Interviewer: The target is a CdiI immunity protein domain-containing protein from Nocardioides, possibly just one domain of it, and the binder is a nanobody.

Target sequence: MPHSDSRNGATQNLKHLIVAYFYEAWDEYEYSSWEEAVDDFVRRSPDMAPLVPSEIDTVLAEDQSDSELDDHLVSFGFSYSPPEGDRAWLLAVRDRIVEQRADA

Starting nanobody: QVQLVESGGGLVQAGGSLRLSCAASRSIFRRSVMGWYRQAPGKQRELVADITPGGITNYADSVKGRFTIARDNAKNTAYLQMNSLKPEDTAVYYCNAKRLFGPGGDLWGQGTQVTVSS

This is the structural model for those sequences.
């Protein structure tokens, strides 16, 4: 996976969302739901958030098995375990970001 | 039903070492910040160390340089290596698995007693 031009941009904005908003600090977490965290990401990161929906599509297309997807998200430090499963959750995140941009 | 299984506590003389282990199911372990807390009689439970799924560690000041937390993702087990133990380290040590979003989102072990004699 490592490469001399290692800034492949294929999932960097999704990775940022997960690293910054879904990595739990035991004493400072400020959101009560994943929706709240995603909404705050959209508000605070107008340059990154519009790129996340296509990155989610890329990840879901590349990680065809649930095990592959699980390993991929864990490699970002993902600390949330969605009750609906990772795939459904990522689709919900994608849809939420798209809907907020449309409503803006 | 117990979801986190601690082991490795016991009685040790000051200056000695112990290694605590905390085993969990894959589904709990892989998405959790794993941690150790301790509670001495009459005191509040305090964080000792934790480690993120990606391997970032944090330590209480009182244990830095003496304790090391690690995770083995293949075995779904977290370890706390406790070196240079002092009588002040005497406490019940609790394994913790912290996941985001949910009522009482933390999972806790039963606790294991660590007693450091002088």
């Amino acid at each position: 996976m490592p490469h001399s031009d290692s800034r492949n941009g294929a999932t960097q904005n999704l990775k940022h969302l997960i690293v910054a908003y879904f990595y739990e600090a035991w004493d400072e977490y400020e959101y009560s739901s994943w929706e709240e965290a995603v909404d705050d990401f959209v508000r605070r990161s107008p340059d990154m958030a519009p790129l996340v929906p296509s990155e989610i599509d890329t990840v879901l297309a590349e990680d065809q098995s649930d095990s592959e997807l699980d390993d991929h998200l864990v490699s970002f430090g993902f600390s949330y375990s969605p009750p609906e499963g990772d795939r459904a959750w990522l689709l919900a995140v994608r849809d939420r970001i798209v809907e907020q941009r449309a409503d803006a | 039903q117990v979801q986190l299984v601690e082991s490795g506590g016991g009685l040790v003389q000051a200056g000695g070492s112990l290694r605590l282990s905390c085993a969990a199911s894959r589904s709990i372990f892989r998405r959790s910040v794993m941690g150790w807390y301790r509670q001495a009689p009459g005191k509040q439970r305090e964080l000792v160390a934790d480690i993120t799924p990606g391997g970032i560690t944090n330590y209480a000041d009182s244990v830095k340089g003496r304790f090391t937390i690690a995770r083995d993702n293949a075995k779904n087990t977290a370890y706390l290596q406790m070196n240079s133990l002092k009588p002040e380290d005497t406490a019940v040590y609790y394994c913790n698995a912290k996941r985001l979003f949910g009522p009482g989102g933390d999972l806790w072990g039963q606790g294991t007693q660590v007693t450091v004699s002088s």

Where is the site?

Designer: It centres on the target's loop residues F22 to W26, Y29, Y31 to S33 and G77 to P82, beside helical residues including W34, D70, D71, V74 and D86. Numbering is sequential along each chain, with no antibody scheme. All structures and binding effects here are computed, not measured.

Interviewer: We begin with K98L in the binder's CDR3. The starting design has no reliable docking position, so K98 has no known partners. Is this likely to make the binder stickier?

Designer: No, likely less sticky. The variant doesn't dock reliably either, so contacts offer no explanation. The starting design remains the current lead.

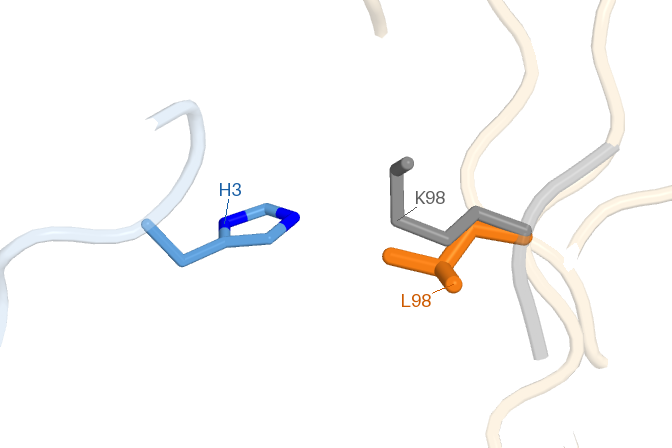
K98L near target H3, with the old binder laid onto the new pose; in close-ups the old side chain is gray, the new one orange and target residues blue. Dashes in these pictures mark polar contacts in a single prediction; a bond that most other predictions lack is treated as absent in the text.

Interviewer: T52S+R99Q changes CDR2 and CDR3, again with no known contacts to lose. Which direction does affinity move?

Designer: Upward, by prediction, and this becomes the current lead. A credible complex appears, with binder S52 against target Y23 and binder Q99 hydrogen-bonding to target S81. Glutamine's amide may suit that polar loop, but the replacements come together, so neither can claim the gain.

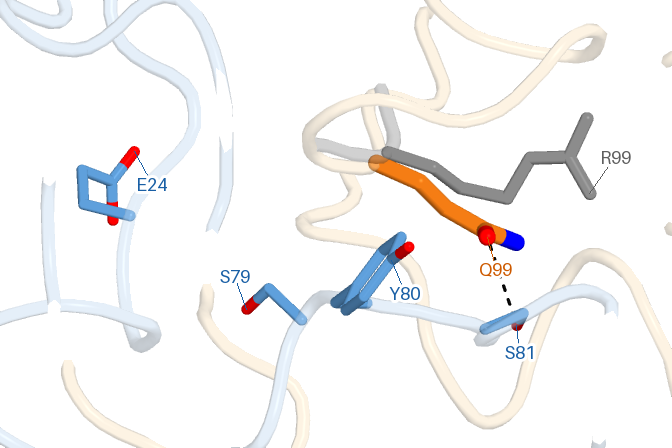
R99Q with target E24, S79, Y80 and S81.

Interviewer: In the lead, CDR1's R30 forms salt bridges with target D70 and D71, and P53 rests on target G77 and S79. What happens to binding with R30N+P53L?

Designer: It probably deteriorates sharply, and the model no longer places the binder with confidence. Asparagine lacks the charge to pair with those aspartates, a plausible cause, though the bulkier leucine may contribute.

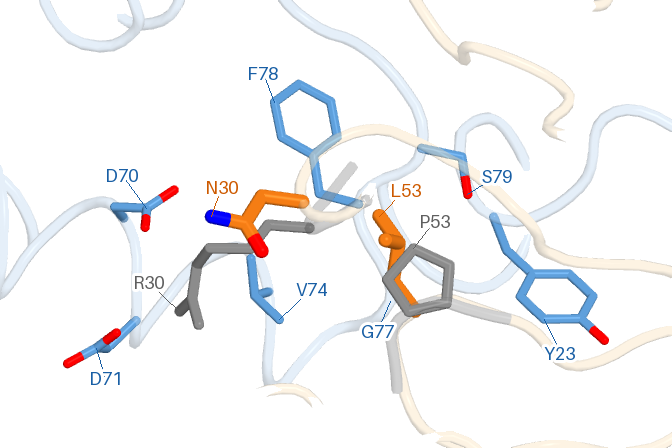
P53L+R30N laid onto the earlier design's pose, with target D70, D71, G77 and S79.

Interviewer: D50N+P53N+I56L is all in CDR2. D50 grazes target W26, P53 lies on target G77 and S79, and I56 brushes target Y23. Is the variant likely to be stickier?

Designer: Yes, likely stickier, and it takes over as the current lead. Binder N50 and L56 both pack against target W26, while N53 hydrogen-bonds to target S79 and the G77 backbone. Binder R26 also gains a salt bridge to target D71, and S52 shifts from target Y23 to E24. New hydrogen bonds and one less negative charge near an acidic target could both help.

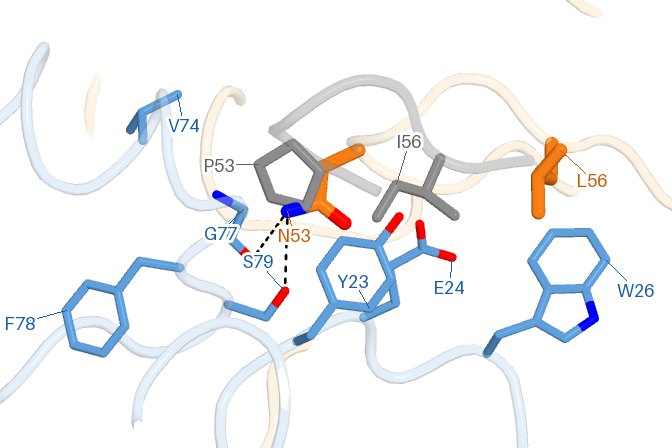
P53N+I56L with target Y23, W26, G77 and S79.

Interviewer: Binder R31 pairs with target D70 and D86, lies against F78, S79 and S81, and hydrogen-bonds to the Y80 backbone. Binder F101 nestles among target F22, Y29, S32, S33, W34 and Y80. Which way does affinity go with R31H+F101P?

Designer: Steeply downward in the prediction, with no dependable docking left. Histidine is shorter than arginine and mostly uncharged, and proline cannot fill the space of a phenyl ring. Either could explain it.

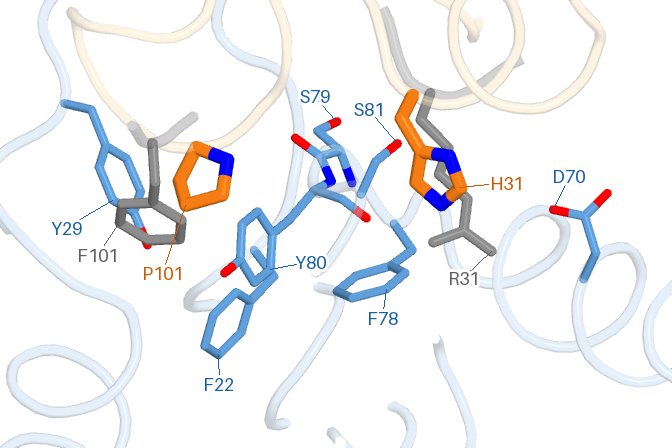
R31H+F101P laid onto the earlier design's pose, with target F22, Y29, D70 and Y80.

Interviewer: Binder N53 hydrogen-bonds to target G77 and S79, and L56 leans on target W26. What does N53K+L56I do to binding?

Designer: Binding probably improves, and this is now the current lead. K53 keeps those bonds, packs against target E24 and adds a hydrogen bond to it through the binder's backbone. The restored I56 only skims target W26. Lysine's reach across both target loops may outweigh that lost packing, although this variant doesn't separate the replacements.

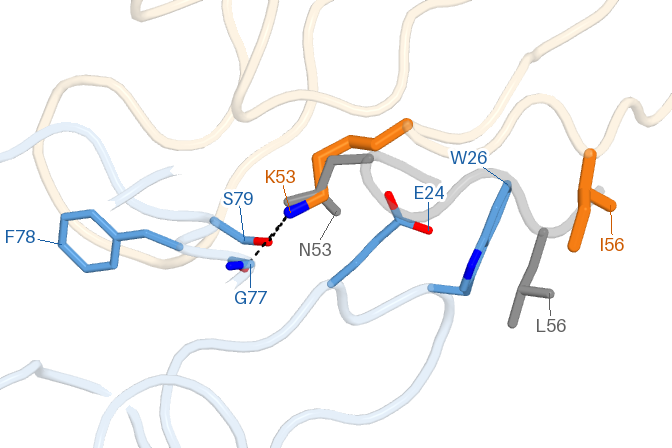
N53K+L56I with target E24, W26, G77 and S79.

Interviewer: Binder N50 sits against target W26. Binder L100 touches target F22, Y29 and S79, with a backbone-to-backbone hydrogen bond to S79. Is N50I+L100Y likely to be stickier?

Designer: No, likely less sticky. I50 still meets target W26, but Y100 loses S79 and lies against target F22, Y23, A25 and Y29. Binder F101 exchanges target Y29 and S32 for A37. The larger ring may push CDR3 out of register.

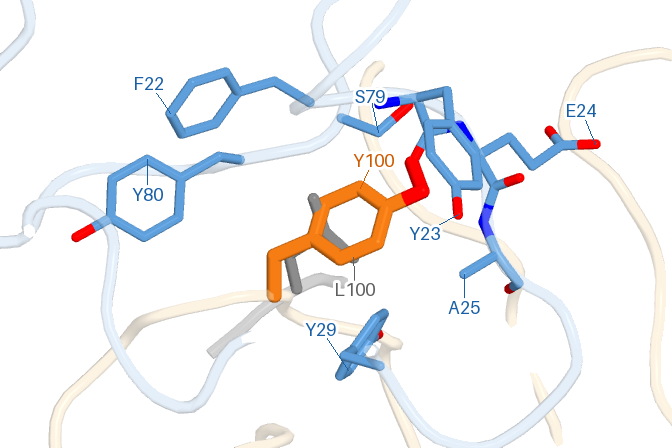
L100Y with target F22, Y23, A25, Y29 and S79.

Interviewer: Binder S27 just reaches target D70 and S81, I51 grazes target W26, and G102 has no steady partner. Where does affinity move with S27T+I51P+G102D?

Designer: Far downward, the model predicts. P51 meets target Y23, while T27 and D102 hold no lasting contact. Binder N73 gains target V74, but the binder's R26, R31 and S52 lose target D71, S79 and W26 respectively. Proline may distort the base of CDR2, and aspartate may be unwelcome near an acidic target.

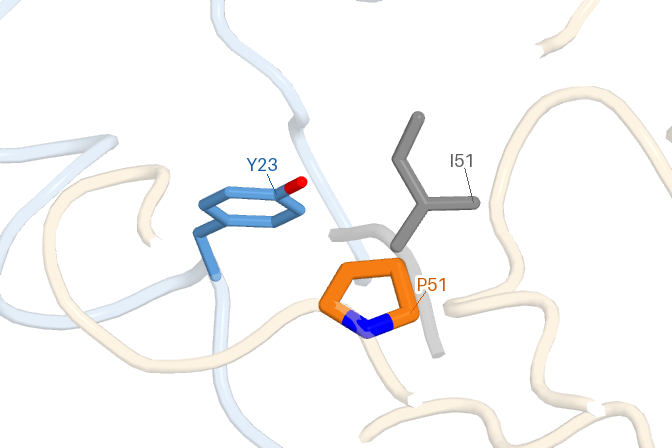
I51P with target Y23, the old binder laid onto the new pose.

Interviewer: Binder I28 lightly touches target S81, and S52 now packs against target W26. What happens with I28V+S52D?

Designer: Binding probably deteriorates. V28 remains marginal, D52 makes no steady contact, and binder N50 loses target W26 too. I suspect a carboxylate is a poor neighbour for that tryptophan and the nearby target E24.

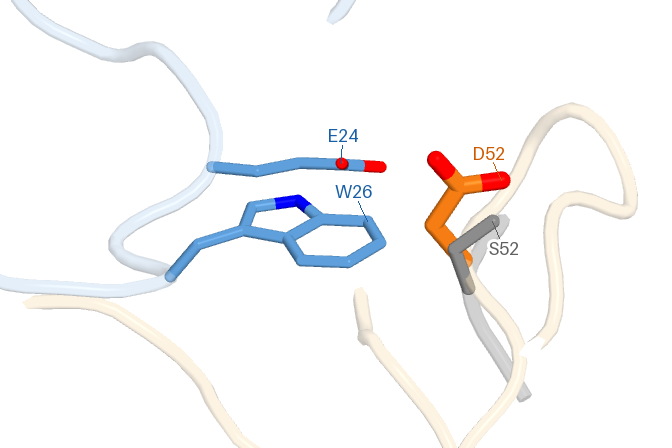
S52D with target E24 and W26.

Interviewer: Binder N50 contacts target W26, Q99 hydrogen-bonds to target S81 and its backbone, and F101 occupies its aromatic pocket. Is N50L+Q99S+F101V likely to be stickier?

Designer: No, likely much less sticky. L50 keeps target W26, but S99 only brushes target Y80, and V101 retains just target F22, S33 and W34. Binder L100 also loses its backbone bond to target S79. The shorter CDR3 side chains seem unable to reach their partners, and new packing by binder N58 on target W26 doesn't make up for it.

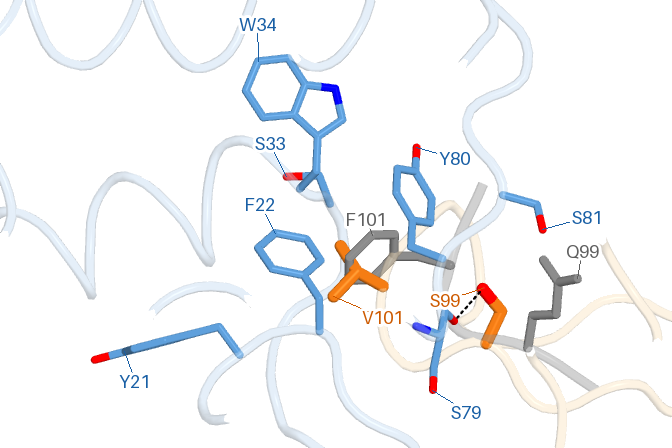
F101V+Q99S with target F22, S33, W34, Y80 and S81.

Interviewer: Binder R26 forms salt bridges with target D70 and D71, and F101 has the same pocket as before. Which direction does R26L+F101V take affinity?

Designer: Strongly downward, as modelled. L26 hardly reaches target D70, and V101 loses target Y29 and S32. Binder L100 picks up target Y23 and A25, apparently too little to offset the missing charge and ring.

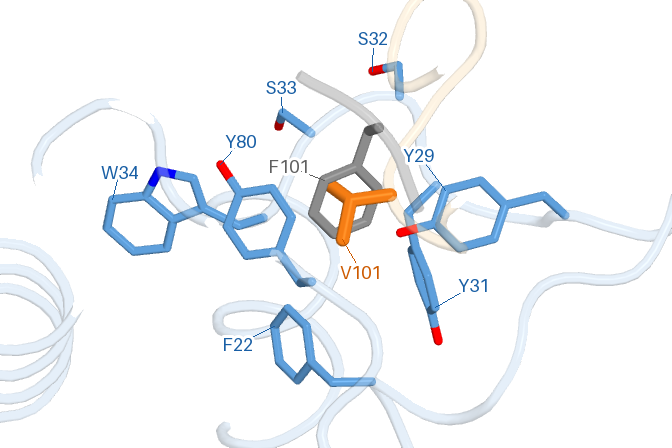
F101V with target F22, Y29, S32, W34 and Y80.

Interviewer: Binder K53 links target E24, G77 and S79, Q99 bonds to target S81, and L100 holds target F22, Y29 and S79. What happens with K53P+Q99L+L100G?

Designer: Binding probably deteriorates badly, and no trustworthy complex emerges. Proline and leucine side chains cannot hydrogen-bond, and glycine has nothing to pack, so several anchors presumably go at once.

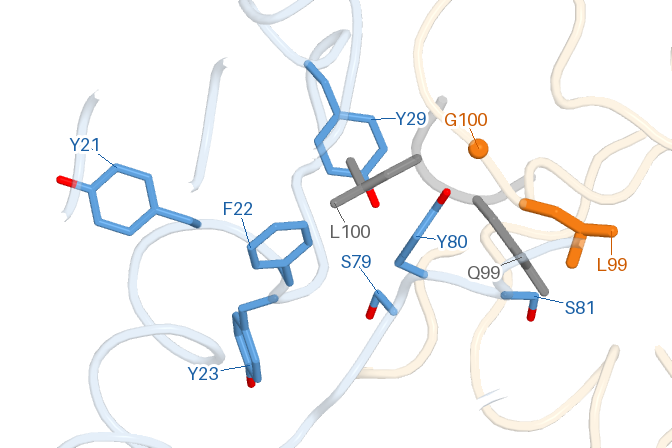
L100G+Q99L with target F22, Y29, S79 and S81.

Interviewer: Binder I28 makes only glancing contact with target S81. Is I28Y alone likely to make the binder stickier?

Designer: Yes, likely stickier, and it becomes the current lead. Y28 packs against target S81, and neighbouring binder S27 gains a hydrogen bond to target D70. The longer, flat side chain seems to close a gap and settle CDR1 against the acidic patch.

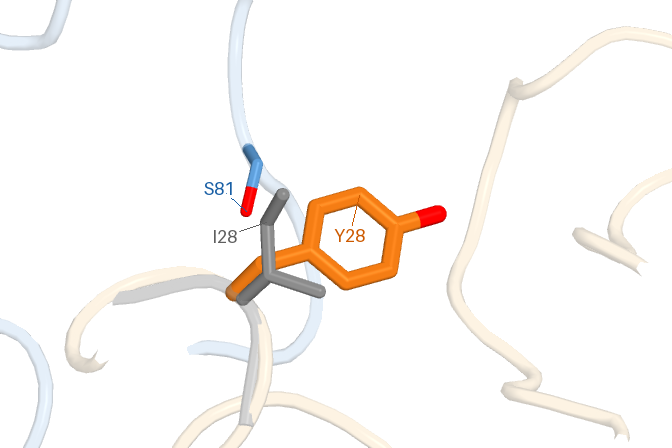
I28Y with target S81.

Interviewer: Binder R31 pairs with target D70 and D86, packs against F78 and S79, and bonds to the Y80 backbone. Which way does R31K move affinity?

Designer: Downward, by prediction. K31 keeps the salt bridges and backbone bond, and packs against target V74, F78 and S81. Yet binder R26 and R30 both lose target D70, and Y28 loses target S81. Charge alone appears insufficient: arginine's broad guanidinium group may position the whole loop.

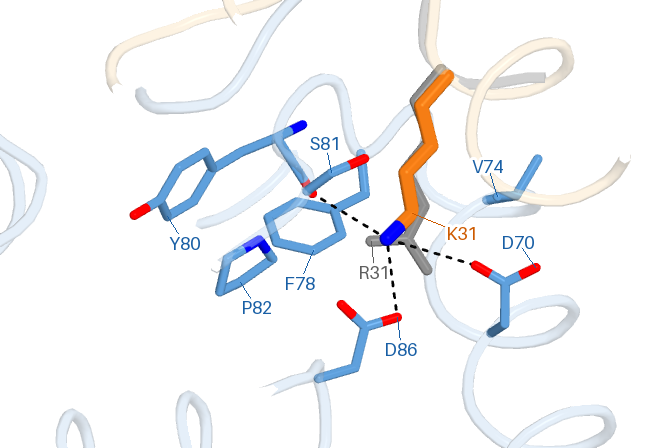
R31K with target D70, V74, F78, Y80 and D86.

Interviewer: Binder S27 hydrogen-bonds to target D70, which R31 also holds along with D86. What happens to binding with S27G+R31K?

Designer: It probably deteriorates a great deal. G27 merely brushes target S81, K31 keeps target D86 but loses D70, and binder R26 and R30 let go of D70 too. The drop exceeds that for R31K alone, suggesting that the serine helps secure CDR1, through its hydroxyl or by limiting flexibility.

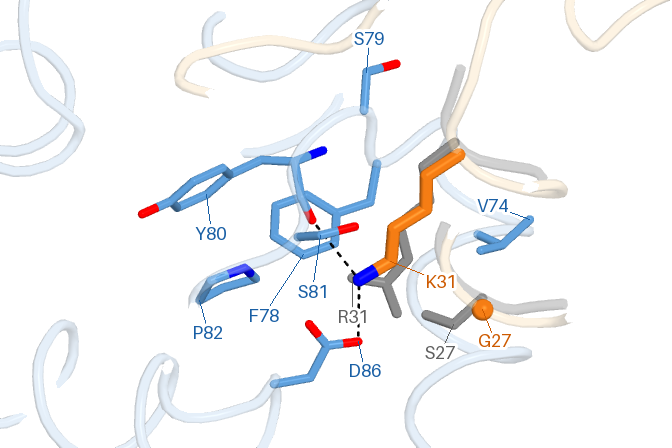
R31K+S27G with target V74, F78, Y80, S81 and D86.

Interviewer: Binder K53 hydrogen-bonds to target E24, G77 and S79. Is K53P by itself likely to be stickier?

Designer: No, likely far less sticky. P53 only packs against target E24, with all those bonds gone. Proline has neither a backbone NH nor a polar tip, which plausibly explains it. An earlier lead docks with proline here, but this isolated comparison strongly favors lysine.

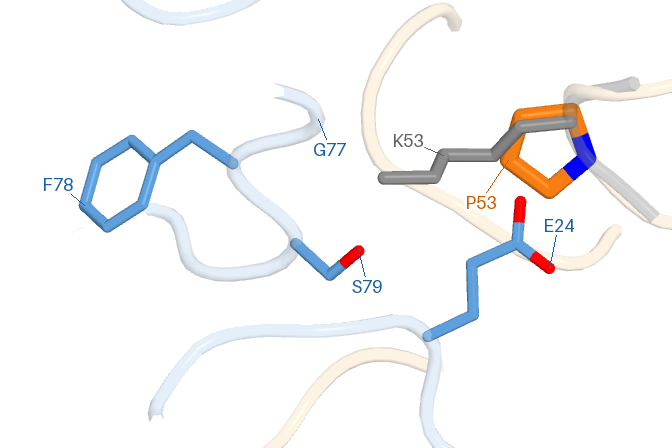
K53P with target E24, G77, F78 and S79.

Interviewer: Y28I+K53P restores two starting residues. Y28 rests on target S81, and K53 spans target E24, G77 and S79. Where does affinity go?

Designer: Sharply downward in the model. I28 has no stable contact and P53 just packs against target G77. Binder S52 and I56 gain target Y23, but S27 loses target D70 and R26 loses target D71. K53P alone already gives a large predicted drop, so the share of Y28I is unclear.

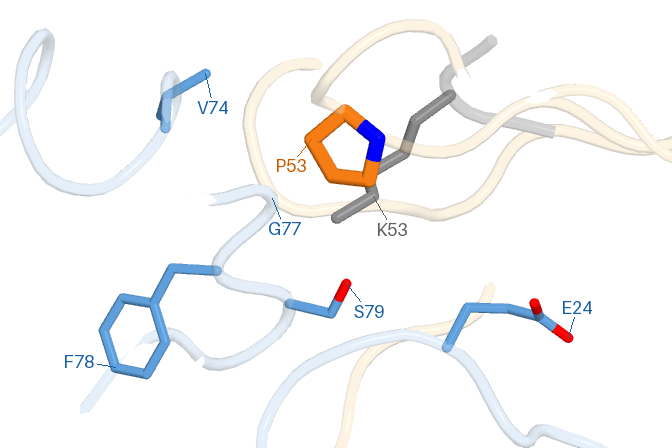
K53P with target E24, V74, G77 and S79.

Interviewer: Binder I56 skims target W26, and F101 contacts target F22, Y29, Y31, S32, S33, W34 and Y80. What does I56V+F101L do?

Designer: Binding probably deteriorates. V56 stays peripheral, while L101 loses target F22, Y31 and S32, though binder L100 gains target Y23. Leucine is hydrophobic, but seems to fill this aromatic pocket less well than a flat ring.

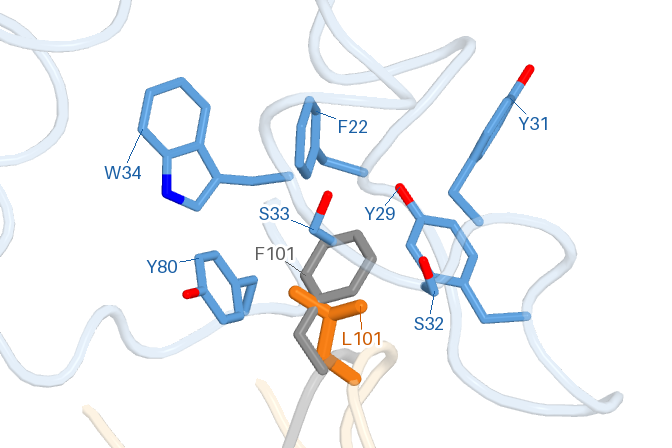
F101L with target F22, Y29, Y31, S32 and W34.

Interviewer: Binder R31 ties target D70 and D86 to the stretch from F78 to Y80, and N50 packs against target W26. Is R31V+N50G likely to be stickier?

Designer: No, likely much less sticky, and the docking becomes unreliable. Valine can form no salt bridge, and glycine leaves no side chain for the tryptophan. Since even lysine falls short at 31, I suspect the missing arginine, but cannot separate the two.

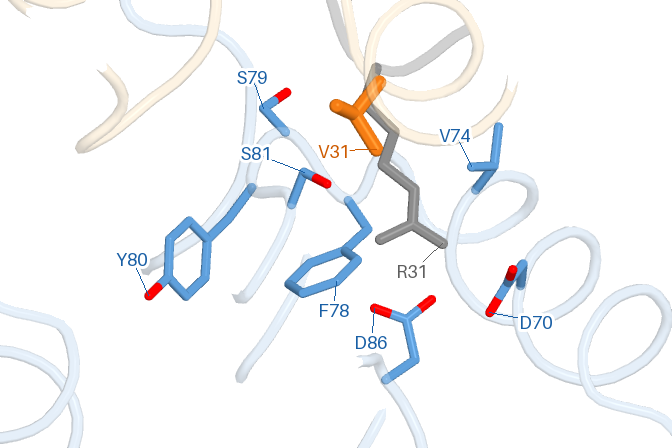
R31V laid near target D70, F78, Y80 and D86.

Interviewer: Which design comes out best overall?

Designer: The lead established by I28Y, which differs from the start by I28Y+D50N+T52S+P53K+R99Q. It is predicted to bind far better than the start, with moderate confidence in the interface.

Its sequence: QVQLVESGGGLVQAGGSLRLSCAASRSYFRRSVMGWYRQAPGKQRELVANISKGGITNYADSVKGRFTIARDNAKNTAYLQMNSLKPEDTAVYYCNAKQLFGPGGDLWGQGTQVTVSS

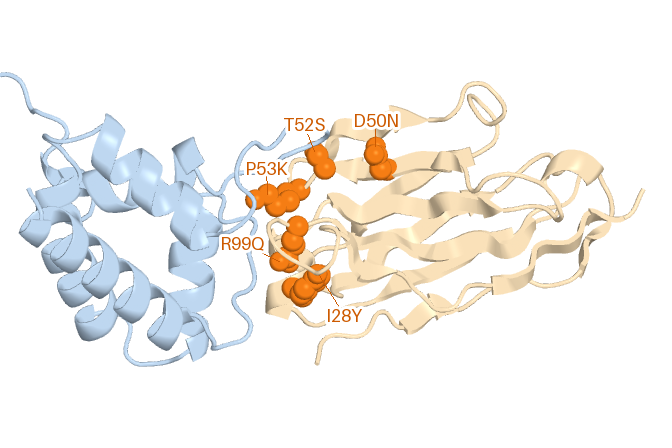
The whole final complex, with the target pale blue, the binder pale orange and side chains that differ from the start as orange spheres.

Interviewer: What does this target want from a binder?

Designer: In CDR1, the predictions favor arginines at 26, 30 and 31 facing target D70, D71 and D86, supported by serine at 27 and tyrosine at 28. In CDR2, they favor lysine at 53 linking target E24 to G77 and S79, with neutral residues such as N50 and S52 against target W26. In CDR3, they favor glutamine at 99 bonding to target S81, leucine at 100 with its backbone paired to target S79, and phenylalanine at 101 filling the aromatic pocket.

They argue against proline at 53 and even the conservative lysine at 31. Less certainly, because these replacements come in combinations, they also argue against removing CDR1's positive charges, adding aspartates, putting tyrosine or glycine at 100, and shrinking the ring at 101.